# Reading an antibody interface on a response regulator receiver protein

A phenylalanine sits on a surface loop of the target, a response regulator receiver protein, offering an aromatic ring in a site rich in acidic residues. The binder is an antibody Fv, and each candidate is made by mutating the best design so far. All structures and binding effects described here are model predictions, not experimental findings.

Target sequence: MMSKQVLYVEDNEDNVYMLSRRLKRKGWEVDVAFTGEDGVKMASDKAYDLILMDLSLPGIDGWQATQILRDKGVATPIIALSAHAMQEHIDQAISAGANDFDSKPVDFTRLLEKMSKLGE

Starting design: VH: EVQLVQSGAEVKKPGASVKVSCKASGYFFDYYSIHWVRQAPGQGLEWIGGINRLVDKTYYRRKFQGRVTMTADTSTSTVYMELSSLRSEDTAVYYCARAPRPSTSLPAGLDYWGQGTLVTVSS VL: DVQVTQSPSSLSASVGDRVTITCRSSQSLLNEFGFNRLSWYLHKPGKAPQLLIYDASKRESGVPDRFSGSGSGTDFTLTISSLQPEDFATYYCLQDYELPVTFGQGTKVEIK

A model of the two together, with the target as the first chain:
Amino acid sequence: MMSKQVLYVEDNEDNVYMLSRRLKRKGWEVDVAFTGEDGVKMASDKAYDLILMDLSLPGIDGWQATQILRDKGVATPIIALSAHAMQEHIDQAISAGANDFDSKPVDFTRLLEKMSKLGE
Amino acid sequence: EVQLVQSGAEVKKPGASVKVSCKASGYFFDYYSIHWVRQAPGQGLEWIGGINRLVDKTYYRRKFQGRVTMTADTSTSTVYMELSSLRSEDTAVYYCARAPRPSTSLPAGLDYWGQGTLVTVSS
Amino acid sequence: DVQVTQSPSSLSASVGDRVTITCRSSQSLLNEFGFNRLSWYLHKPGKAPQLLIYDASKRESGVPDRFSGSGSGTDFTLTISSLQPEDFATYYCLQDYELPVTFGQGTKVEIK
């Protein structure tokens, strides 16, 4: 039985540790990128079912990483994650090519529902 | 506080092997790569290789390929470098060093270094 | 392999002098994301090397302001604006644009 594969792009080590463990318990295979650059490289080199893209990243940010992936023709569903859920930030994420948006701190039940719908 | 503490000095004969340890503390061990660099007497710094636990990869400089093995033990937060078929030109101080942030690719510098381990190879 | 070559191999200077060390790469170190993959280190006998500059121009935390890095592509410079007694050491550049990761041959800065 093949597990769903998600790429989680997040620079905060505590967030990575906590969310990855919860997702693995729900049957996801989780790969992690700690920078937007690594996220772009990994998502370009491997076919994931879904990408969780934190917008506040060192180096290139999550908006830039999302745009670069779309410019490279990567169609993988992307959920943008941000502590700043102002409409302008949501609009920018969707304009860059994200398929959905969710706020931080993460509501795990809500996020998992979005992941299940998009990762089909 | 990030620290890298290496095993003590070693004296070896040509043809033997040496295994140097590097115990890490103060950070998420599996997220950061560890690299090995040596300096022979009167010479500059030379990268030997690295281990990236995040992607389960090891990297070796071509001249050491076949003689070097790098392993890690997450339960003790320790990286090992084993160099076999030792020659007198392998006499050097061996350093472990950490990449400054988690990455799936090459290091973006080396921010914390172990104290160094002198390996002397003599007849 | 990417080769990096430092110049000069050694220099003598007095406290207070401005010191300039160059590092030239055999190919561009500017990656697709706009980062120059070069770092600078200070190394004293009996001590571990110390990171000074990363991404060609960014100063590592705790490194004095007198150290600065510049350059892009193939030509890079480490500058010490006013040499201090503790700055007498050997300096190395390092490229990590591609494997194998390579150091320059070093520049020894000695007191006059």

The prefixes H: and L: mark the antibody's heavy and light chains, and residues without a prefix belong to the target. Numbering runs sequentially along each chain rather than following an antibody scheme.

At the start, H:Tyr31, H:Leu54 and H:Pro102 gather around that ring, Phe34. CDR-H1 also meets Glu13, Val16 and Tyr17, while CDR-H3 hydrogen-bonds to Asp38. CDR-L1 covers the surface around Glu37 and forms a salt bridge with Lys72.

## H:T104I

Predicted affinity rises with H:T104I in CDR-H3. Threonine hydrogen-bonds to Asp38 through both its backbone and its side chain, and rests against Met42. Isoleucine gives up the side-chain bond, keeps the backbone one, and packs against both Asp38 and Met42. Nonpolar bulk beside the methionine seems to be worth more than the hydroxyl. This mutation is carried forward.

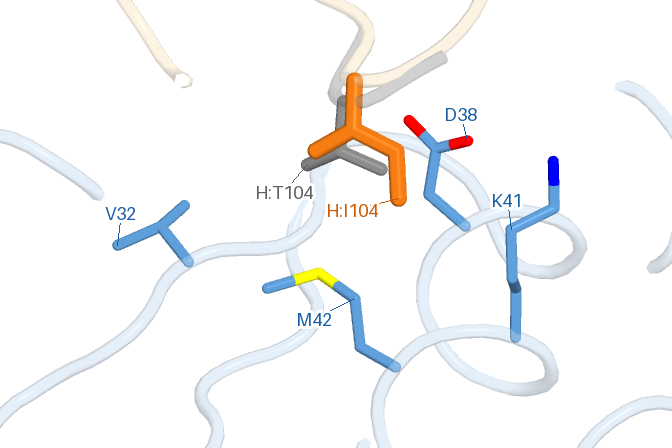
H:T104I is shown near Asp38, Lys41 and Met42, with the old side chain gray, the new one orange and target residues blue. Dashes in these pictures mark polar contacts in a single prediction; some don't hold up in repeat predictions, and the text doesn't count them.

## H:Y32H

The CDR-H1 mutation H:Y32H leaves predicted binding about the same. Histidine, like tyrosine, lies against Glu13 and hydrogen-bonds to it, so either polar ring appears able to do the job. The best design so far keeps its tyrosine.

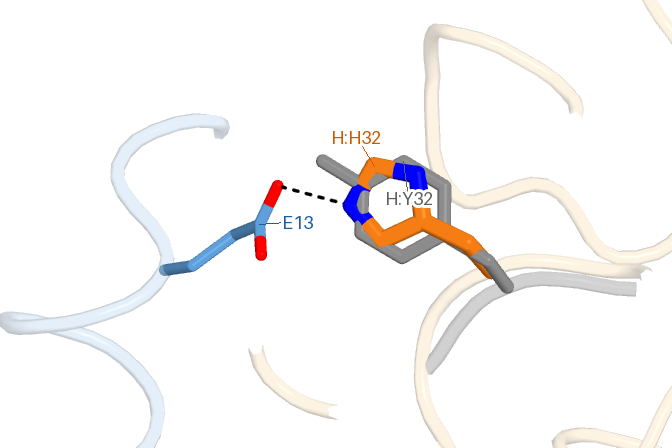
H:Y32H is shown beside the target's Glu13.

## H:L54W

With H:L54W in CDR-H2, the candidate scores far below the best design so far. Leucine touches Phe34, and tryptophan reaches Val32 as well. Elsewhere, however, H:Phe28 loses Tyr17, and H:Tyr31 loses Glu13 and Val16. The large indole may shift the antibody enough to loosen CDR-H1, which is why a local gain must be weighed against the whole interface.

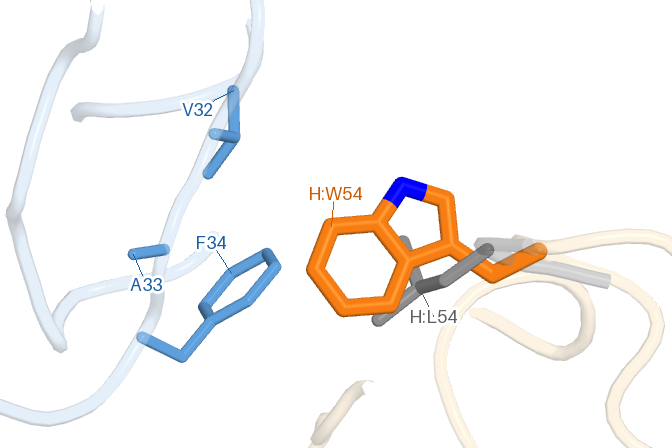
H:L54W is shown with Val32, Ala33 and Phe34.

## H:I104N

H:I104N is expected to hurt binding. Asparagine keeps the backbone bond to Asp38 and the contact with Met42, and even adds a hydrogen bond to the backbone of Val32, but isoleucine's packing against Asp38 disappears. An amide must shed water to enter an interface, and the new bond may not repay that cost. Isoleucine stays.

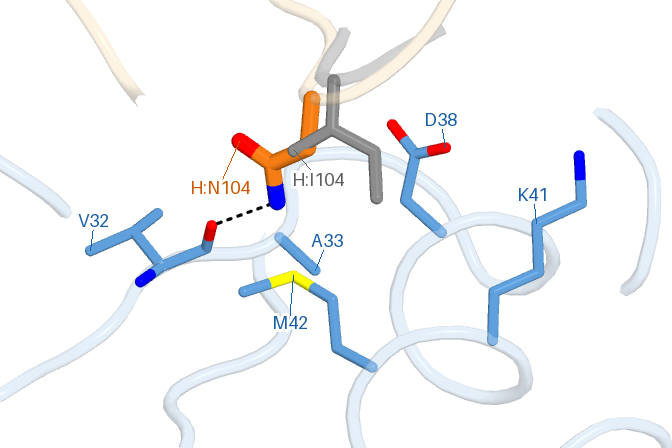
H:I104N is shown among Val32, Asp38, Lys41 and Met42.

## L:F33M

Predicted binding is far weaker after L:F33M in CDR-L1. The phenylalanine lies against Glu37, Val40 and Ile60, whereas with methionine the model cannot place the antibody reliably. Both side chains are hydrophobic, which suggests that this patch needs the flat, rigid shape of a ring as well.

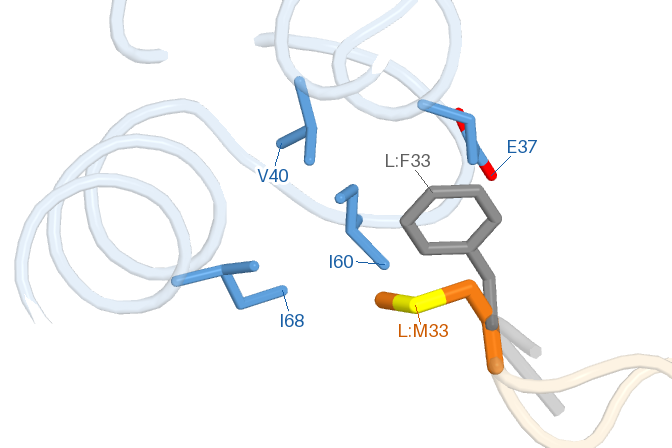
L:F33M is overlaid on the earlier design's pose, near Glu37, Val40, Ile60 and Ile68.

## H:P102Y

The candidate carrying H:P102Y in CDR-H3 is much less likely to bind, by the model. Proline contacts Glu13 and Phe34, while tyrosine keeps only Phe34. Neighbouring H:Arg101 gains contact with Phe34 and a hydrogen bond to the backbone of Asp11, but H:Ile104 loses its backbone bond to Asp38. Proline restricts backbone rotation, so it plausibly holds the loop in a shape that suits Asp38.

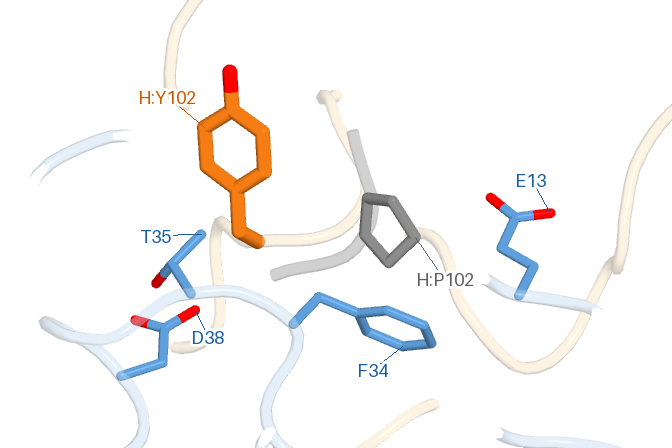
H:P102Y is shown with Glu13, Phe34, Thr35 and Asp38.

## H:L54V, H:I104Q, L:F33N and L:F35M

When H:L54V, H:I104Q, L:F33N and L:F35M are combined, predicted affinity falls sharply. Beforehand, H:Leu54 touches Phe34, H:Ile104 meets Asp38 and Met42, and the two light-chain rings together cover Glu37, Val40, Gly59 and Ile60. Afterwards there is no dependable bound arrangement to inspect. Losing nonpolar surface in several loops is a likely cause, but the blame cannot be divided among the mutations.

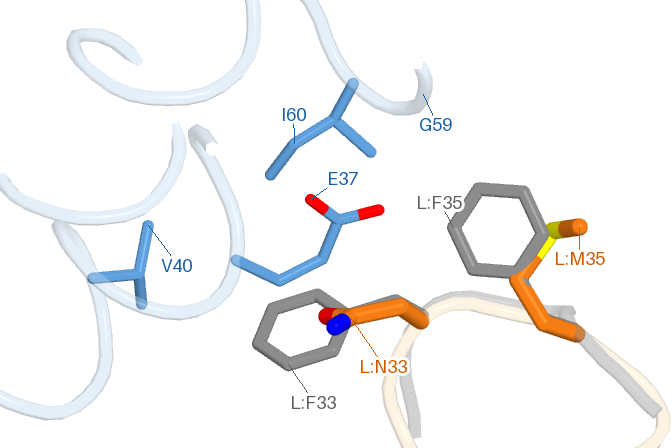
L:F33N and L:F35M are overlaid on the earlier design's pose, beside Glu37, Val40, Gly59 and Ile60.

## L:E32Y

L:E32Y in CDR-L1 scores far below the best design so far. The glutamate, which forms the salt bridge in the starting design, by now only grazes Lys72. Yet with tyrosine the model settles on no convincing complex. Lost charge attraction or added bulk could matter, but so slight a contact does not explain so large an effect.

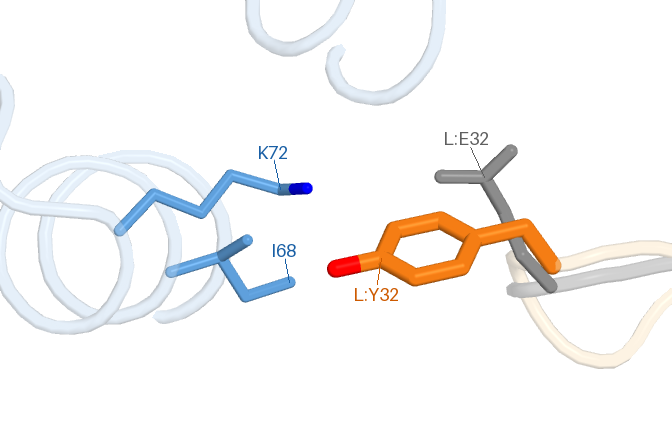
L:E32Y is overlaid on the earlier design's pose, near Ile68 and Lys72.

## H:Y32H, H:R101Q, H:D111G and L:N31D

Predicted binding is stronger with H:Y32H, H:R101Q, H:D111G and L:N31D together. H:His32 preserves the hydrogen bond and packing with Glu13. In CDR-H3, H:Arg101 only brushes Thr35, and its glutamine replacement lightly touches Asp11, Phe34, Thr35 and Pro58. Neither H:111 in CDR-H3 nor L:31 in CDR-L1 holds a lasting target contact, before or after.

These contacts do not account for the gain. H:Y32H alone makes little difference, which points to the other mutations or to the combination, perhaps acting through loop shape. All four are carried forward.

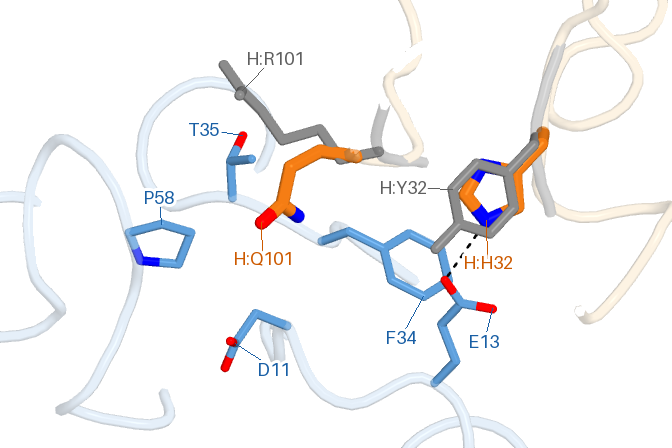
H:R101Q and H:Y32H are shown with Asp11, Glu13, Phe34, Thr35 and Pro58.

## H:F28V, H:L54Y, H:Q101F and H:S105Y

The set H:F28V, H:L54Y, H:Q101F and H:S105Y is expected to hurt binding badly. H:Phe28 spans Glu13, Asp14 and Tyr17, whereas valine keeps only Glu13, adding a backbone hydrogen bond to it.

The new rings all find partners. H:Tyr54 keeps Phe34, packs against Val32 and bonds to its backbone. H:Phe101 firms up faint contacts with Thr35 and Pro58, and H:Tyr105 does the same with Asp38 and Lys41, although H:Ile104 loses Lys41. Reduced CDR-H1 coverage or crowding may outweigh these additions, but no single cause is isolated.

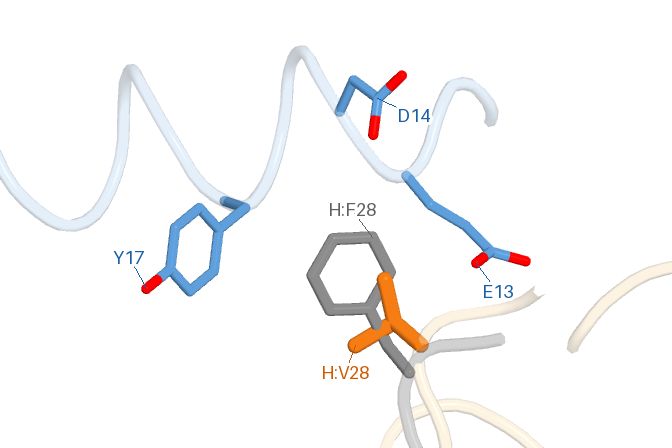
H:F28V is shown with Glu13, Asp14 and Tyr17.

## H:Y27F

H:Y27F scores about level with the best design so far. Either ring at this CDR-H1 position merely skims Glu13, so the hydroxyl seems to contribute little. The mutation is not kept.

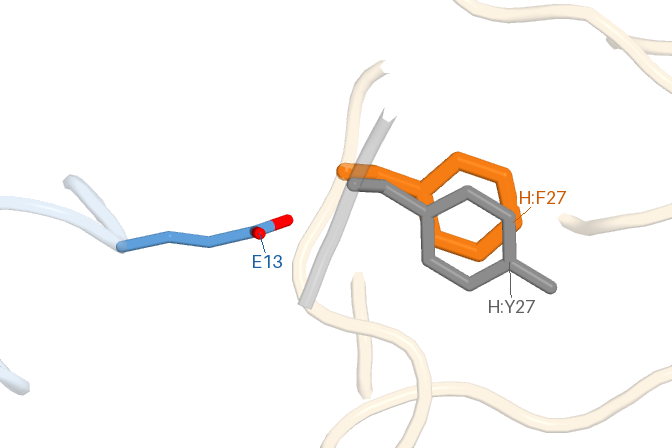
H:Y27F is shown near Glu13.

## H:Y31H, H:P102D, H:S103D and L:F33H

By the model, H:Y31H, H:P102D, H:S103D and L:F33H make the antibody far less likely to bind. The original residues reach across the site: H:Tyr31 meets Glu13, Val16 and Phe34, H:Pro102 touches Phe34, H:Ser103 bonds to Asp38, and L:Phe33 covers the patch around Val40. The candidate's placement is too uncertain to yield new contacts. Adding aspartates near Asp38 may cause repulsion, though that cannot be separated from the loss of the proline and the changed rings.

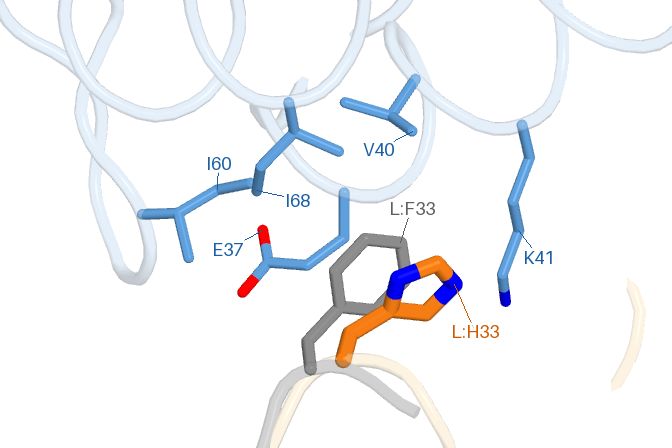
L:F33H is overlaid on the earlier design's pose, among Glu37, Val40, Lys41, Ile60 and Ile68.

## H:F28L

Predicted affinity falls with H:F28L alone. Like valine, leucine packs against Glu13 and makes a backbone hydrogen bond to it, but gives up phenylalanine's contacts with Asp14 and Tyr17. The aromatic ring apparently covers a stretch of helix that these smaller aliphatic side chains cannot. Phenylalanine stays.

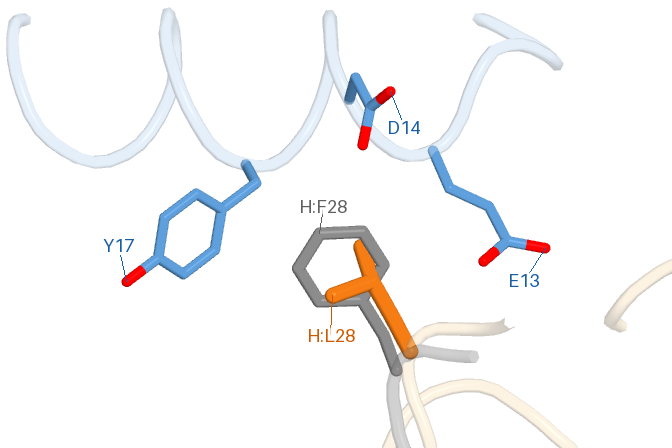
H:F28L is shown beside Glu13, Asp14 and Tyr17.

## H:F28I, H:Y31Q, H:P102W and H:S105Q

With H:F28I, H:Y31Q, H:P102W and H:S105Q, predicted binding is much weaker. The mutations remove the rings covering Glu13, Asp14, Val16, Tyr17 and Phe34, the proline beside Phe34, and a serine that only brushes Asp38 and Lys41. No trustworthy complex emerges. The result agrees with the single mutations at H:28 and H:102, without showing which change matters most.

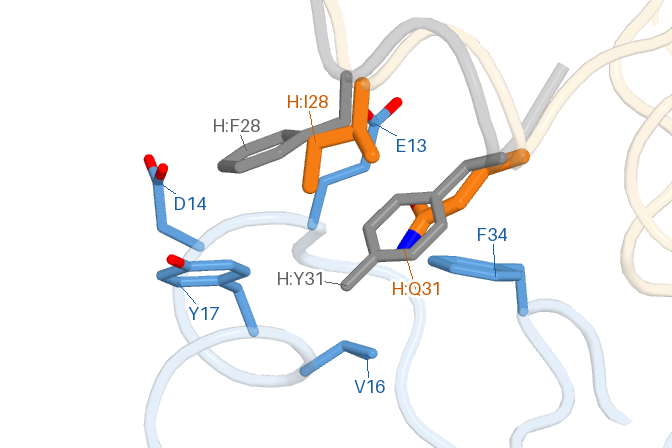
H:Y31Q and H:F28I are overlaid on the earlier design's pose, with Glu13, Asp14, Val16, Tyr17 and Phe34.

## The final design

The best design overall carries H:T104I together with H:Y32H, H:R101Q, H:D111G and L:N31D. It scores far above the starting design, and the model has moderate confidence in its interface.

Final design: VH: EVQLVQSGAEVKKPGASVKVSCKASGYFFDYHSIHWVRQAPGQGLEWIGGINRLVDKTYYRRKFQGRVTMTADTSTSTVYMELSSLRSEDTAVYYCARAPQPSISLPAGLGYWGQGTLVTVSS VL: DVQVTQSPSSLSASVGDRVTITCRSSQSLLDEFGFNRLSWYLHKPGKAPQLLIYDASKRESGVPDRFSGSGSGTDFTLTISSLQPEDFATYYCLQDYELPVTFGQGTKVEIK

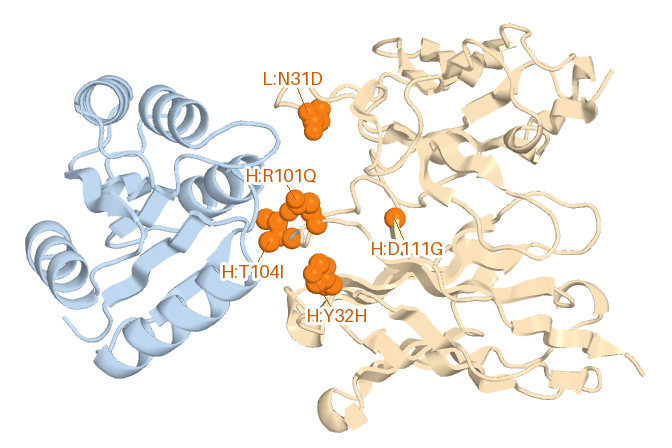
The whole final complex is shown with the target pale blue, the binder pale orange and side chains that differ from the start as orange spheres.

## What this target wants from a binder

The predictions favor aromatic rings on both flanks of the site. H:Phe28 covers Glu13, Asp14 and Tyr17, while L:Phe33 covers Glu37, Val40, Lys41 and Ile60. H:Tyr31 and L:Phe35 add to this packing, although neither is mutated alone. At H:32, either tyrosine or histidine supplies the hydrogen bond to Glu13.

Around Phe34, the model prefers compact residues, with leucine at H:54 and proline at H:102. Asp38 takes hydrogen bonds from H:Ser103 and the backbone of H:104, where a nonpolar isoleucine suits neighbouring Met42. Glutamate is favored over tyrosine at L:32, near Lys72.

The predictions argue against large rings at H:54 or H:102, non-aromatic replacements at H:28 or L:33, polar side chains at H:104 and, more tentatively, acidic residues next to Asp38. They favor preserving the existing packing and loop shape over adding contacts at their expense.